User: What chemical problem does this site on the carrier domain-containing protein pose for an antibody?

Reply: It mixes acidic side chains, small polar residues and greasy ones across helices and loops. A binder has to cover nonpolar surface without leaving the charges and backbone groups beside it short of partners. Every structure and every change in binding discussed here is a computer prediction, with no measurement behind it.

User: Here are the sequences.

Target: MSTLSNAANDPIRDYIVQEFLAGEDAEDLTDDFDLIESTVVNSLGLVRLISWISDTYGIPVDDIPLEPAAYRTLADIRDFVGRAAPAVA

Starting Fv: VH: EVQLVESGGGLVQPGGSLRLSCAASGFTFDEAAIHWVRQAPGKGLEWVASIEILFDYIYYADSVKGRFTISADTSKNTAYLQMNSLRAEDTAVYYCARVDLYVTGLRGGGMRYWGQGTLVTVSS VL: DIQMTQSPSSLSASVGDRVTITCRASQSILNGLAWYQQKPGKAPKLLIYSASSLQSGVPSRFSGSRSGTDFTLTISSLQPEDFATYYCQQYSKYPRTFGQGTKVEIK

Backbone model:
């Protein structure tokens, strides 16, 4: 089963690859890859990611969880943004 | 100028305890991860534990979970490994190593700086 | 756990030879791979991080590459001071794991 064009158009994934992986080949970066354990998003990087999410999706910083578990995977980040962004729009 | 110095190794009987220290200088301690890596005589490298100091993210190898505790005291720029219920298979040189957590444009995670090692011998 | 299968376990080569050491990860680690050099009685020294990035102060005869889950350390022209044991290490998942090591002996 292949994931088609919708999965490839992913601003969150693009941000992670560009900012934390230096734009390197990340074709095997799956939605369940642990961004925290792998040090792709480290302690300082989490602050940058939260700021970017707030700015990009118009989510007030007070509404964004600070615990690392909310950002462990691409799937987790998308699920949070999906729940939070429609309420703000 | 970055230096790591381990101490606290020695001879201990099975079931005993030791506390290892990793004294750091020449860097901002809370921007780092400290790892403990051990090497049994004539053997390869084995990762033991790590602490990402800023948010207190702590991880252990399965072989030491429940027996070893890693911690850090930022006021003293020192990380610790409390080793309880020691076994013969814990005999090794123990190194502390630093990983830079923030590397602009490149993924960090390599153990850039290492101490000299401290020997732990668990023998009856 | 991610197993790192390193080969060969040892090799002998002459000064000036090209030496290649490989590691294979048991699952995807992206570019989360480091190479270390260790001389007898000394702590390991970082050579390569992020699969292919050369650590500051490391001679340019050392290089790293990645193809999928296969990683290679190359010494383009072996020098007498390169007698050592070399380890790969993944840092994409806990527990961090090392390859078993490759002992390089100079003829």
């Amino acid at each position: 089963m292949s994931t088609l064009s919708n999965a490839a158009n992913d601003p969150i994934r693009d941000y992670i690859v560009q900012e934390f992986l230096a734009g390197e080949d990340a074709e095997d970066l799956t939605d369940d890859f642990d961004l925290i354990e792998s040090t792709v998003v480290n302690s300082l990087g989490l602050v940058r990611l939260i700021s970017w999410i707030s700015d990009t999706y118009g989510i007030p910083v007070d509404d964004i969880p600070l615990e690392p578990a909310a950002y462990r995977t691409l799937a987790d980040i998308r699920d949070f943004v999906g729940r939070a962004a429609p309420a703000v729009a | 100028e970055v230096q790591l110095v381990e101490s606290g190794g020695g001879l201990v009987q099975p079931g005993g305890s030791l506390r290892l220290s990793c004294a750091a200088s020449g860097f901002t301690f809370d921007e780092a991860a400290i790892h403990w890596v051990r090497q049994a005589p004539g053997k390869g490298l084995e990762w033991v534990a790590s602490i990402e100091i800023l948010f207190d993210y702590i991880y252990y190898a399965d072989s030491v979970k429940g027996r070893f505790t890693i911690s850090a005291d930022t006021s003293k720029n020192t990380a610790y490994l409390q080793m309880n219920s020691l076994r013969a298979e814990d005999t090794a040189v123990y190194y502390c190593a630093r990983v830079d957590l923030y590397v602009t444009g490149l993924r960090g995670g390599g153990m850039r700086y290492w101490g000299q090692g401290t020997l732990v011998t668990v023998s009856s | 756990d991610i197993q790192m299968t390193q080969s060969p376990s040892s090799l002998s080569a002459s000064v000036g030879d090209r030496v290649t050491i490989t590691c294979r990860a048991s699952q995807s680690i992206l570019n989360g791979l480091a190479w270390y050099q260790q001389k007898p009685g000394k702590a390991p020294k970082l050579l390569i991080y992020s699969a292919s990035s050369l650590q500051s102060g490391v001679p340019s005869r050392f290089s790293g590459s990645r193809s999928g889950t296969d990683f290679t350390l190359t010494i383009s022209s072996l020098q007498p001071e390169d007698f050592a044991t070399y380890y790969c290490q993944q840092y994409s998942k806990y527990p961090r794991t090392f390859g078993q090591g490759t002992k390089v002996e100079i003829k």

How do they meet?

Reply: I use H: and L: for the heavy and light chains and no prefix for the target, numbering sequentially along each chain. CDR-H2 lies against S43 and P68, while CDR-H3 reaches from S38 to R48. CDR-L1 meets E24, D28, L29 and F33, framework residue L:R66 forms a salt bridge with D28, and CDR-L3 hydrogen-bonds to E37. This design is the current lead, and each step is compared with whichever design holds that place.

User: What does L:S92->T do in CDR-L3?

Reply: It ranks about the same, so the current lead stays. Serine only grazes F33, E37 and S38, whereas threonine, with its extra methyl group, rests against S38 and makes a backbone-to-backbone hydrogen bond there. Contacts also shuffle elsewhere, with H:R107 losing S38 and V40, so gains and losses may cancel.

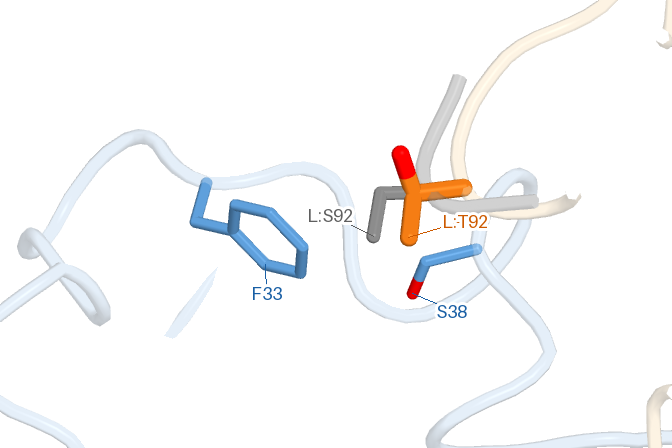
L:S92->T is shown near F33 and S38, with the old side chain gray, the new one orange and target residues blue. In every panel, a dashed line is a polar contact in that particular model; some don't hold up in repeat predictions, and the text doesn't count them.

User: What about H:F55->V, H:G109->Q and L:S28->L together?

Reply: That combination ranks worse and is dropped. In CDR-H2, valine keeps the contact with S43, and in CDR-H3, glutamine hydrogen-bonds to T39, which glycine hardly reached. In CDR-L1, leucine still lies against D28 but cannot supply serine's hydrogen bond. A greasy group beside a carboxylate is a plausible cost, though the pose also shifts and no substitution can be blamed alone.

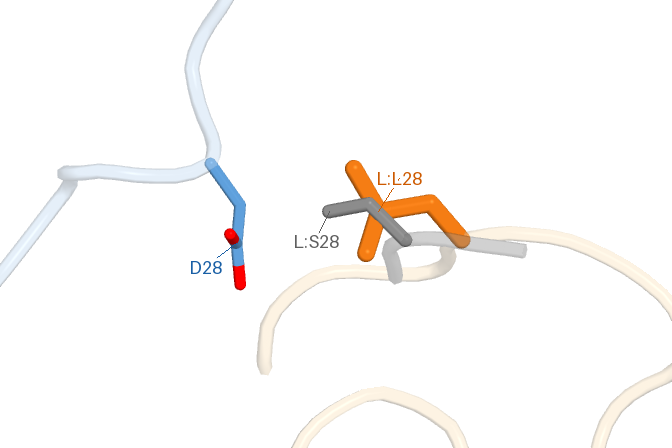
L:S28->L is shown beside D28.

User: How do H:Y59->I, L:S50->R and L:S92->D fare?

Reply: They rank worse, leaving the current lead in place. H:Y59 in CDR-H2 gives up its faint contact with E37, and position L:50 in CDR-L2 has no lasting target contact before or after. L:D92 settles against F33, while H:Y57 loses P68. Bringing a negative charge to an aromatic ring near acidic E37 may be unfavorable, but that is an inference from a combined change.

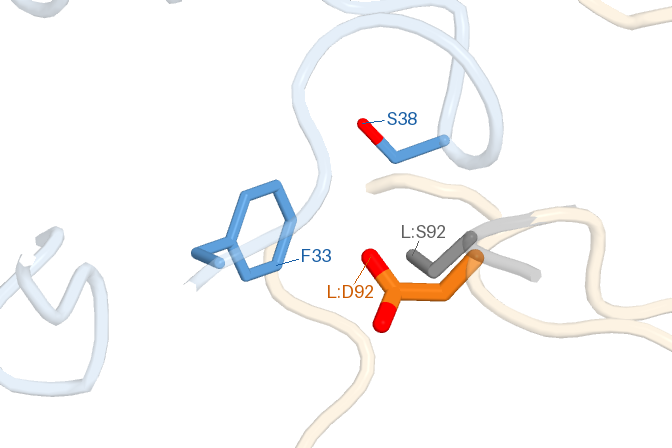
L:S92->D is shown with F33 and S38.

User: And H:E52->Y by itself?

Reply: This ranks far worse and is discarded. The CDR-H2 glutamate only brushes S43, yet with tyrosine there the complex can no longer be placed reliably. The contacts do not explain so large a fall.

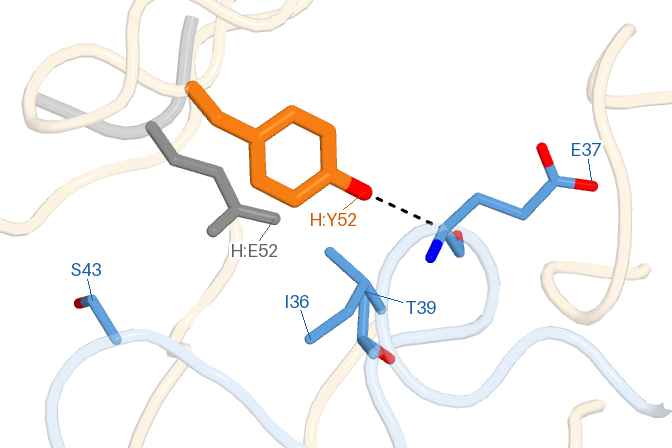
H:E52->Y is shown with I36, E37, T39 and S43.

User: What happens with H:E52->W?

Reply: The ranking is essentially unchanged, and glutamate stays. Tryptophan spreads over I36, E37 and T39, CDR-H3 rearranges its backbone hydrogen bonds around N42 and S43, and L:R66 loses its salt bridge to D28. The new surface may offset that loss. Since this larger ring is tolerated, size alone cannot account for the tyrosine result.

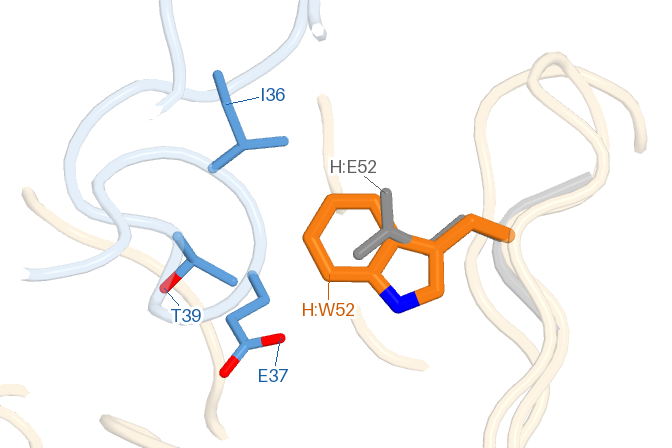
H:E52->W is shown with I36, E37 and T39, with the old binder laid onto the new pose.

User: Suppose the substitutions are H:F55->G, L:L30->N and L:Y94->M.

Reply: The design ranks far worse and is not kept. In the current lead, H:F55 touches S43, L:L30 nestles among D28, L29 and F33, and L:Y94 lies along E37 with a backbone hydrogen bond. The variant has no dependable binding geometry, so its contacts cannot be read. Removing rings and making the leucine polar probably weakens several footholds at once.

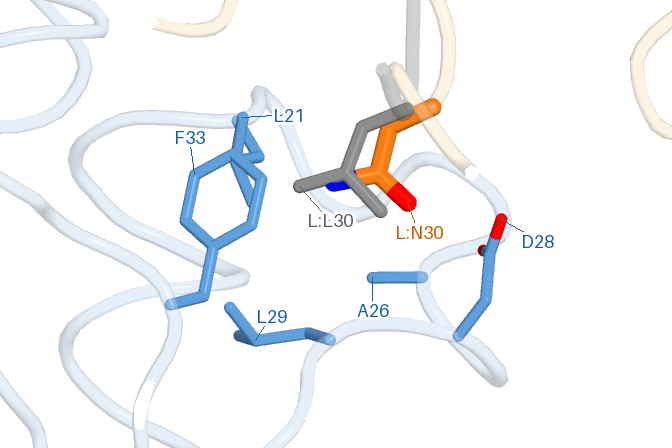
L:L30->N is shown near L21, A26, D28, L29 and F33, with the variant laid onto the earlier design's pose.

User: Does H:F55->H change anything?

Reply: It ranks level with the current lead, which is retained. Histidine sits against S43 as phenylalanine does. That small polar neighbor seems indifferent to whether the ring is greasy or polar.

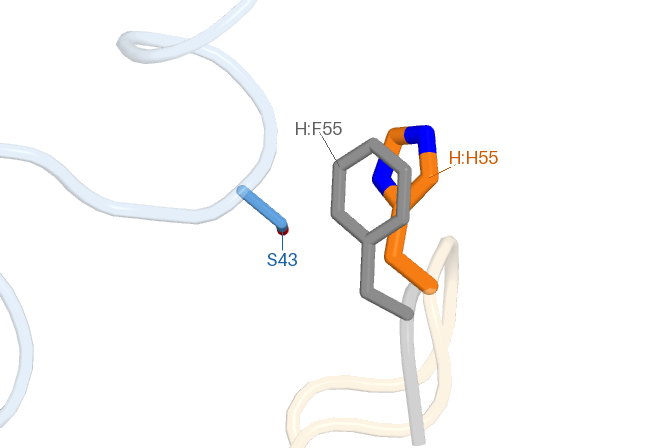
H:F55->H is shown beside S43.

User: How about H:L101->G and H:Y102->K in CDR-H3, with L:R96->K in CDR-L3?

Reply: Together they rank far worse, so none is carried forward. Beforehand, H:L101 touches N42 and makes a backbone hydrogen bond to it, H:Y102 covers L44 and R48, and L:R96 bonds to the backbone of E37. Afterward, no trustworthy arrangement emerges. Glycine could loosen the loop, lysine could repel R48, and the shorter L:K96 might miss E37, but these possibilities are not separated.

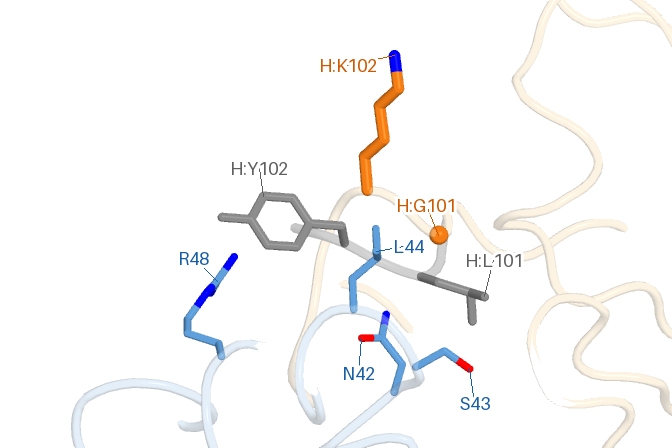
H:Y102->K and H:L101->G are shown with N42, S43, L44 and R48.

User: What does H:F55->L give?

Reply: There is no real difference in rank, and the current lead holds. Leucine maintains the S43 contact, suggesting that this position does not need a ring. Elsewhere H:T104 and H:L106 pick up F20 and V40, while H:Y102 and H:R107 lose contacts, an apparently even exchange.

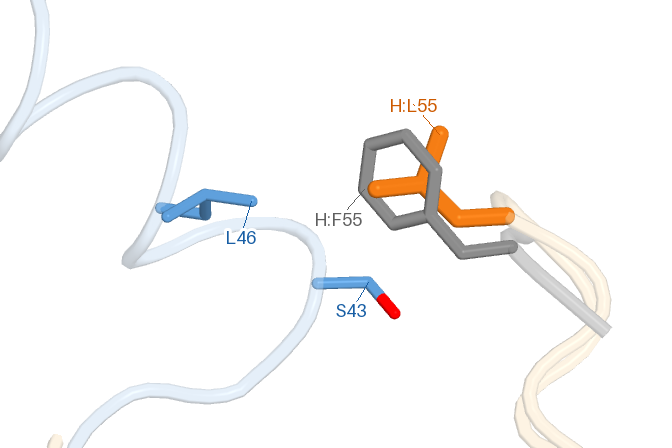
H:F55->L is shown near S43 and L46.

User: And H:Y59->R?

Reply: It too ranks about the same and is set aside. A positive charge might be expected to pair with E37, but arginine only skims I36 and E37, hardly more than tyrosine did. H:E52 gains a hydrogen bond to the backbone of S43, while the light chain loses hydrogen bonds to D25 and D28.

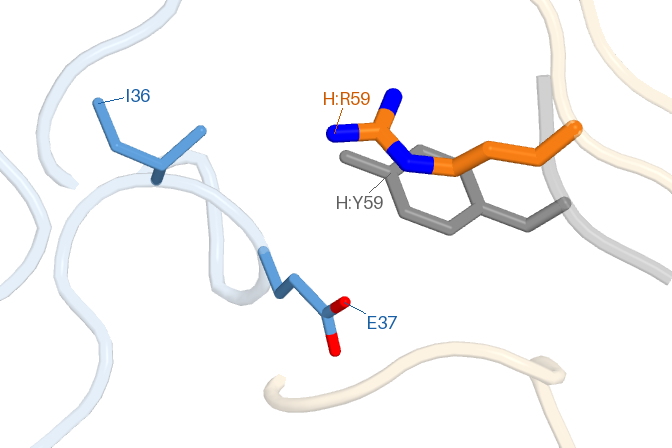
H:Y59->R is shown with I36 and E37.

User: What comes of L:S28->R?

Reply: The two designs rank alike, so serine remains. Arginine turns the hydrogen bond with D28 into a salt bridge, but L:L30 loses L29 and L:R66 loses its bond to the backbone of D25. D28 already has an arginine partner in the current lead, so another may add little.

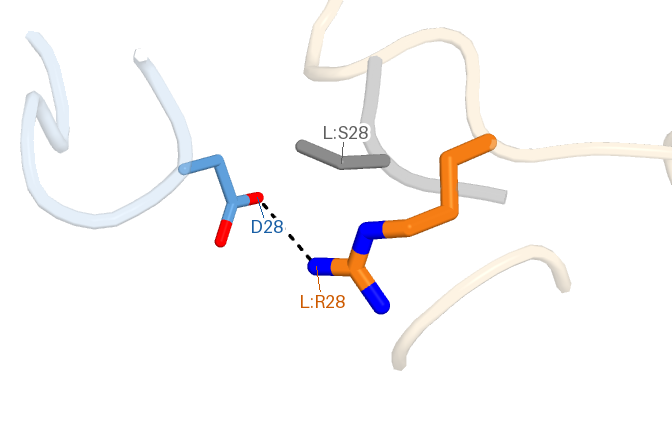
L:S28->R is shown beside D28.

User: What about H:L54->F and H:F55->A in CDR-H2, plus H:L106->F in CDR-H3?

Reply: This ranks better and becomes the current lead, with all three substitutions carried forward. H:L54 reached only S43, whereas H:F54 also covers L44 and V47. Alanine at H:55 retains just a light touch on S43. H:L106 scarcely met E24, but H:F106 lies against L21, F33 and V40.

The pose shifts, with H:E52 bonding to the backbone of S43, H:L101 replacing H:Y102 on L44, and H:R107 releasing S38 and V40. Both new rings find nonpolar partners, which plausibly explains the gain, although neither is tested alone.

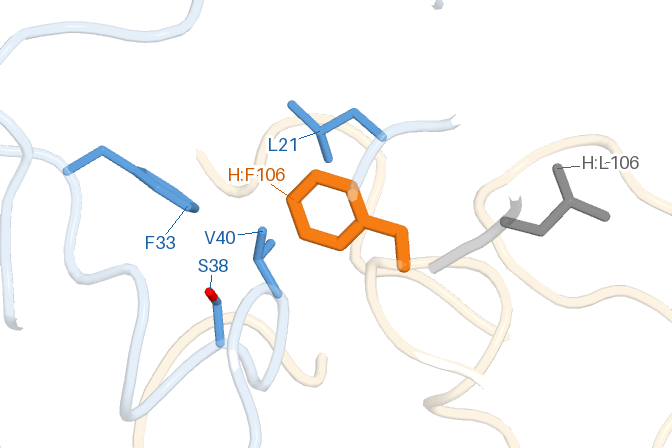
H:L106->F is shown with L21, F33, S38 and V40, with the old binder laid onto the new pose.

User: On that background, what does H:Y57->W do?

Reply: Tryptophan ranks better, and this design takes over as the current lead. The CDR-H2 tyrosine touches S43 and P68. The broader indole keeps both and extends to I36, N42 and L46, while H:E52 closes in on S43. The gain belongs to this one substitution, most likely because it fills more of a partly greasy surface.

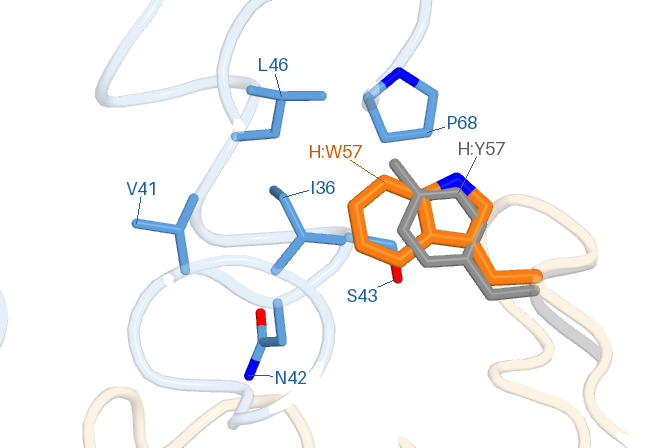
H:Y57->W is shown among I36, V41, N42, S43, L46 and P68.

User: How do H:E52->N, H:T104->F and L:K93->R turn out?

Reply: They rank far worse and are left behind. In the current lead, H:E52 lies against N42 and hydrogen-bonds to both the backbone and side chain of S43. H:T104 in CDR-H3 touches F20, and L:K93 in CDR-L3 is at the fringe of E37. The variant yields no credible placement. Shorter, neutral asparagine might fail to hold S43, or phenylalanine might crowd F20, but the cause remains open.

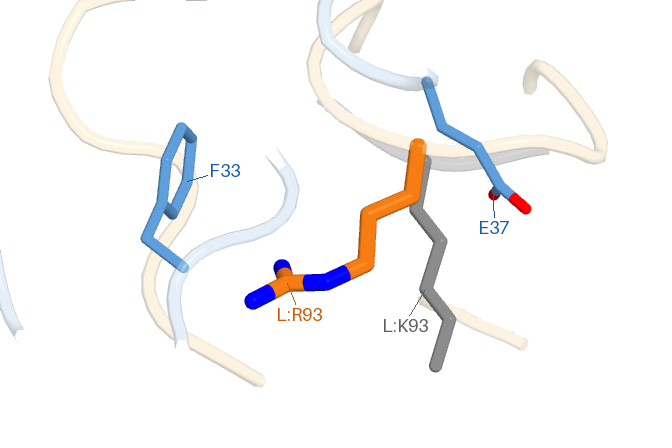
L:K93->R is shown near F33 and E37, with the variant laid onto the earlier design's pose.

User: And H:Y59->F, L:S92->K and L:Y94->R?

Reply: The set ranks worse, so the current lead stands. H:F59 lacks tyrosine's slight contact with I36 and E37. L:K92 keeps F33 but loses the backbone hydrogen bond that serine makes with S38 in this design. L:R94 preserves the E37 contacts and adds a bond to the backbone of I36. Neither new positive charge forms a salt bridge, so the cost of partly burying them may go unpaid.

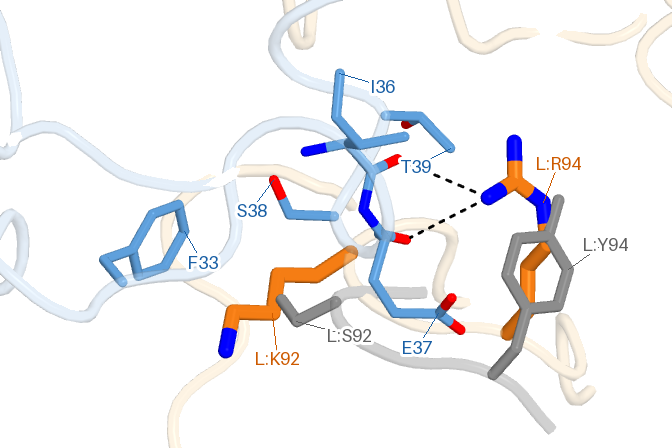
L:S92->K and L:Y94->R are shown with F33, I36, E37, S38 and T39.

User: Which design is best overall?

Reply: It is the one carrying H:L54->F, H:F55->A, H:Y57->W and H:L106->F, with the light chain unchanged. It ranks far better than the start, though its predicted interface is only moderately confident.

Final Fv: VH: EVQLVESGGGLVQPGGSLRLSCAASGFTFDEAAIHWVRQAPGKGLEWVASIEIFADWIYYADSVKGRFTISADTSKNTAYLQMNSLRAEDTAVYYCARVDLYVTGFRGGGMRYWGQGTLVTVSS VL: DIQMTQSPSSLSASVGDRVTITCRASQSILNGLAWYQQKPGKAPKLLIYSASSLQSGVPSRFSGSRSGTDFTLTISSLQPEDFATYYCQQYSKYPRTFGQGTKVEIK

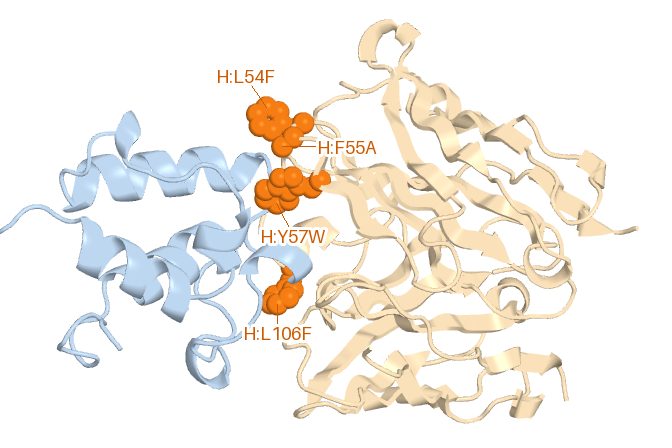
The whole final complex is shown with the target pale blue, the binder pale orange and side chains that differ from the start as orange spheres.

User: So what does this target want from a binder?

Reply: The predictions favor aromatic side chains where they can reach nonpolar residues. The clearest case is tryptophan at H:57, against I36, L46 and P68. Phenylalanines at H:54, over L44 and V47, and H:106, over L21, F33 and V40, are supported as part of a combined change. Position H:55 accepts histidine or leucine, and alanine alongside those new rings.

Around these, the favored design keeps H:E52 bonded to S43, H:L101 on N42 and L44, L:L30 against L29 and F33, and L:R66 paired with D28. A small L:S92 meets the backbone of S38, and L:Y94 and L:R96 hold E37. Most of these are judged only in combination, so their individual worth is uncertain.

The predictions argue against tyrosine at H:52 and against replacing several of these supporting residues at once. They more tentatively disfavor a charge at L:92. Simply adding arginine near the target's acids, at H:59 or L:28, brings no predicted gain in binding.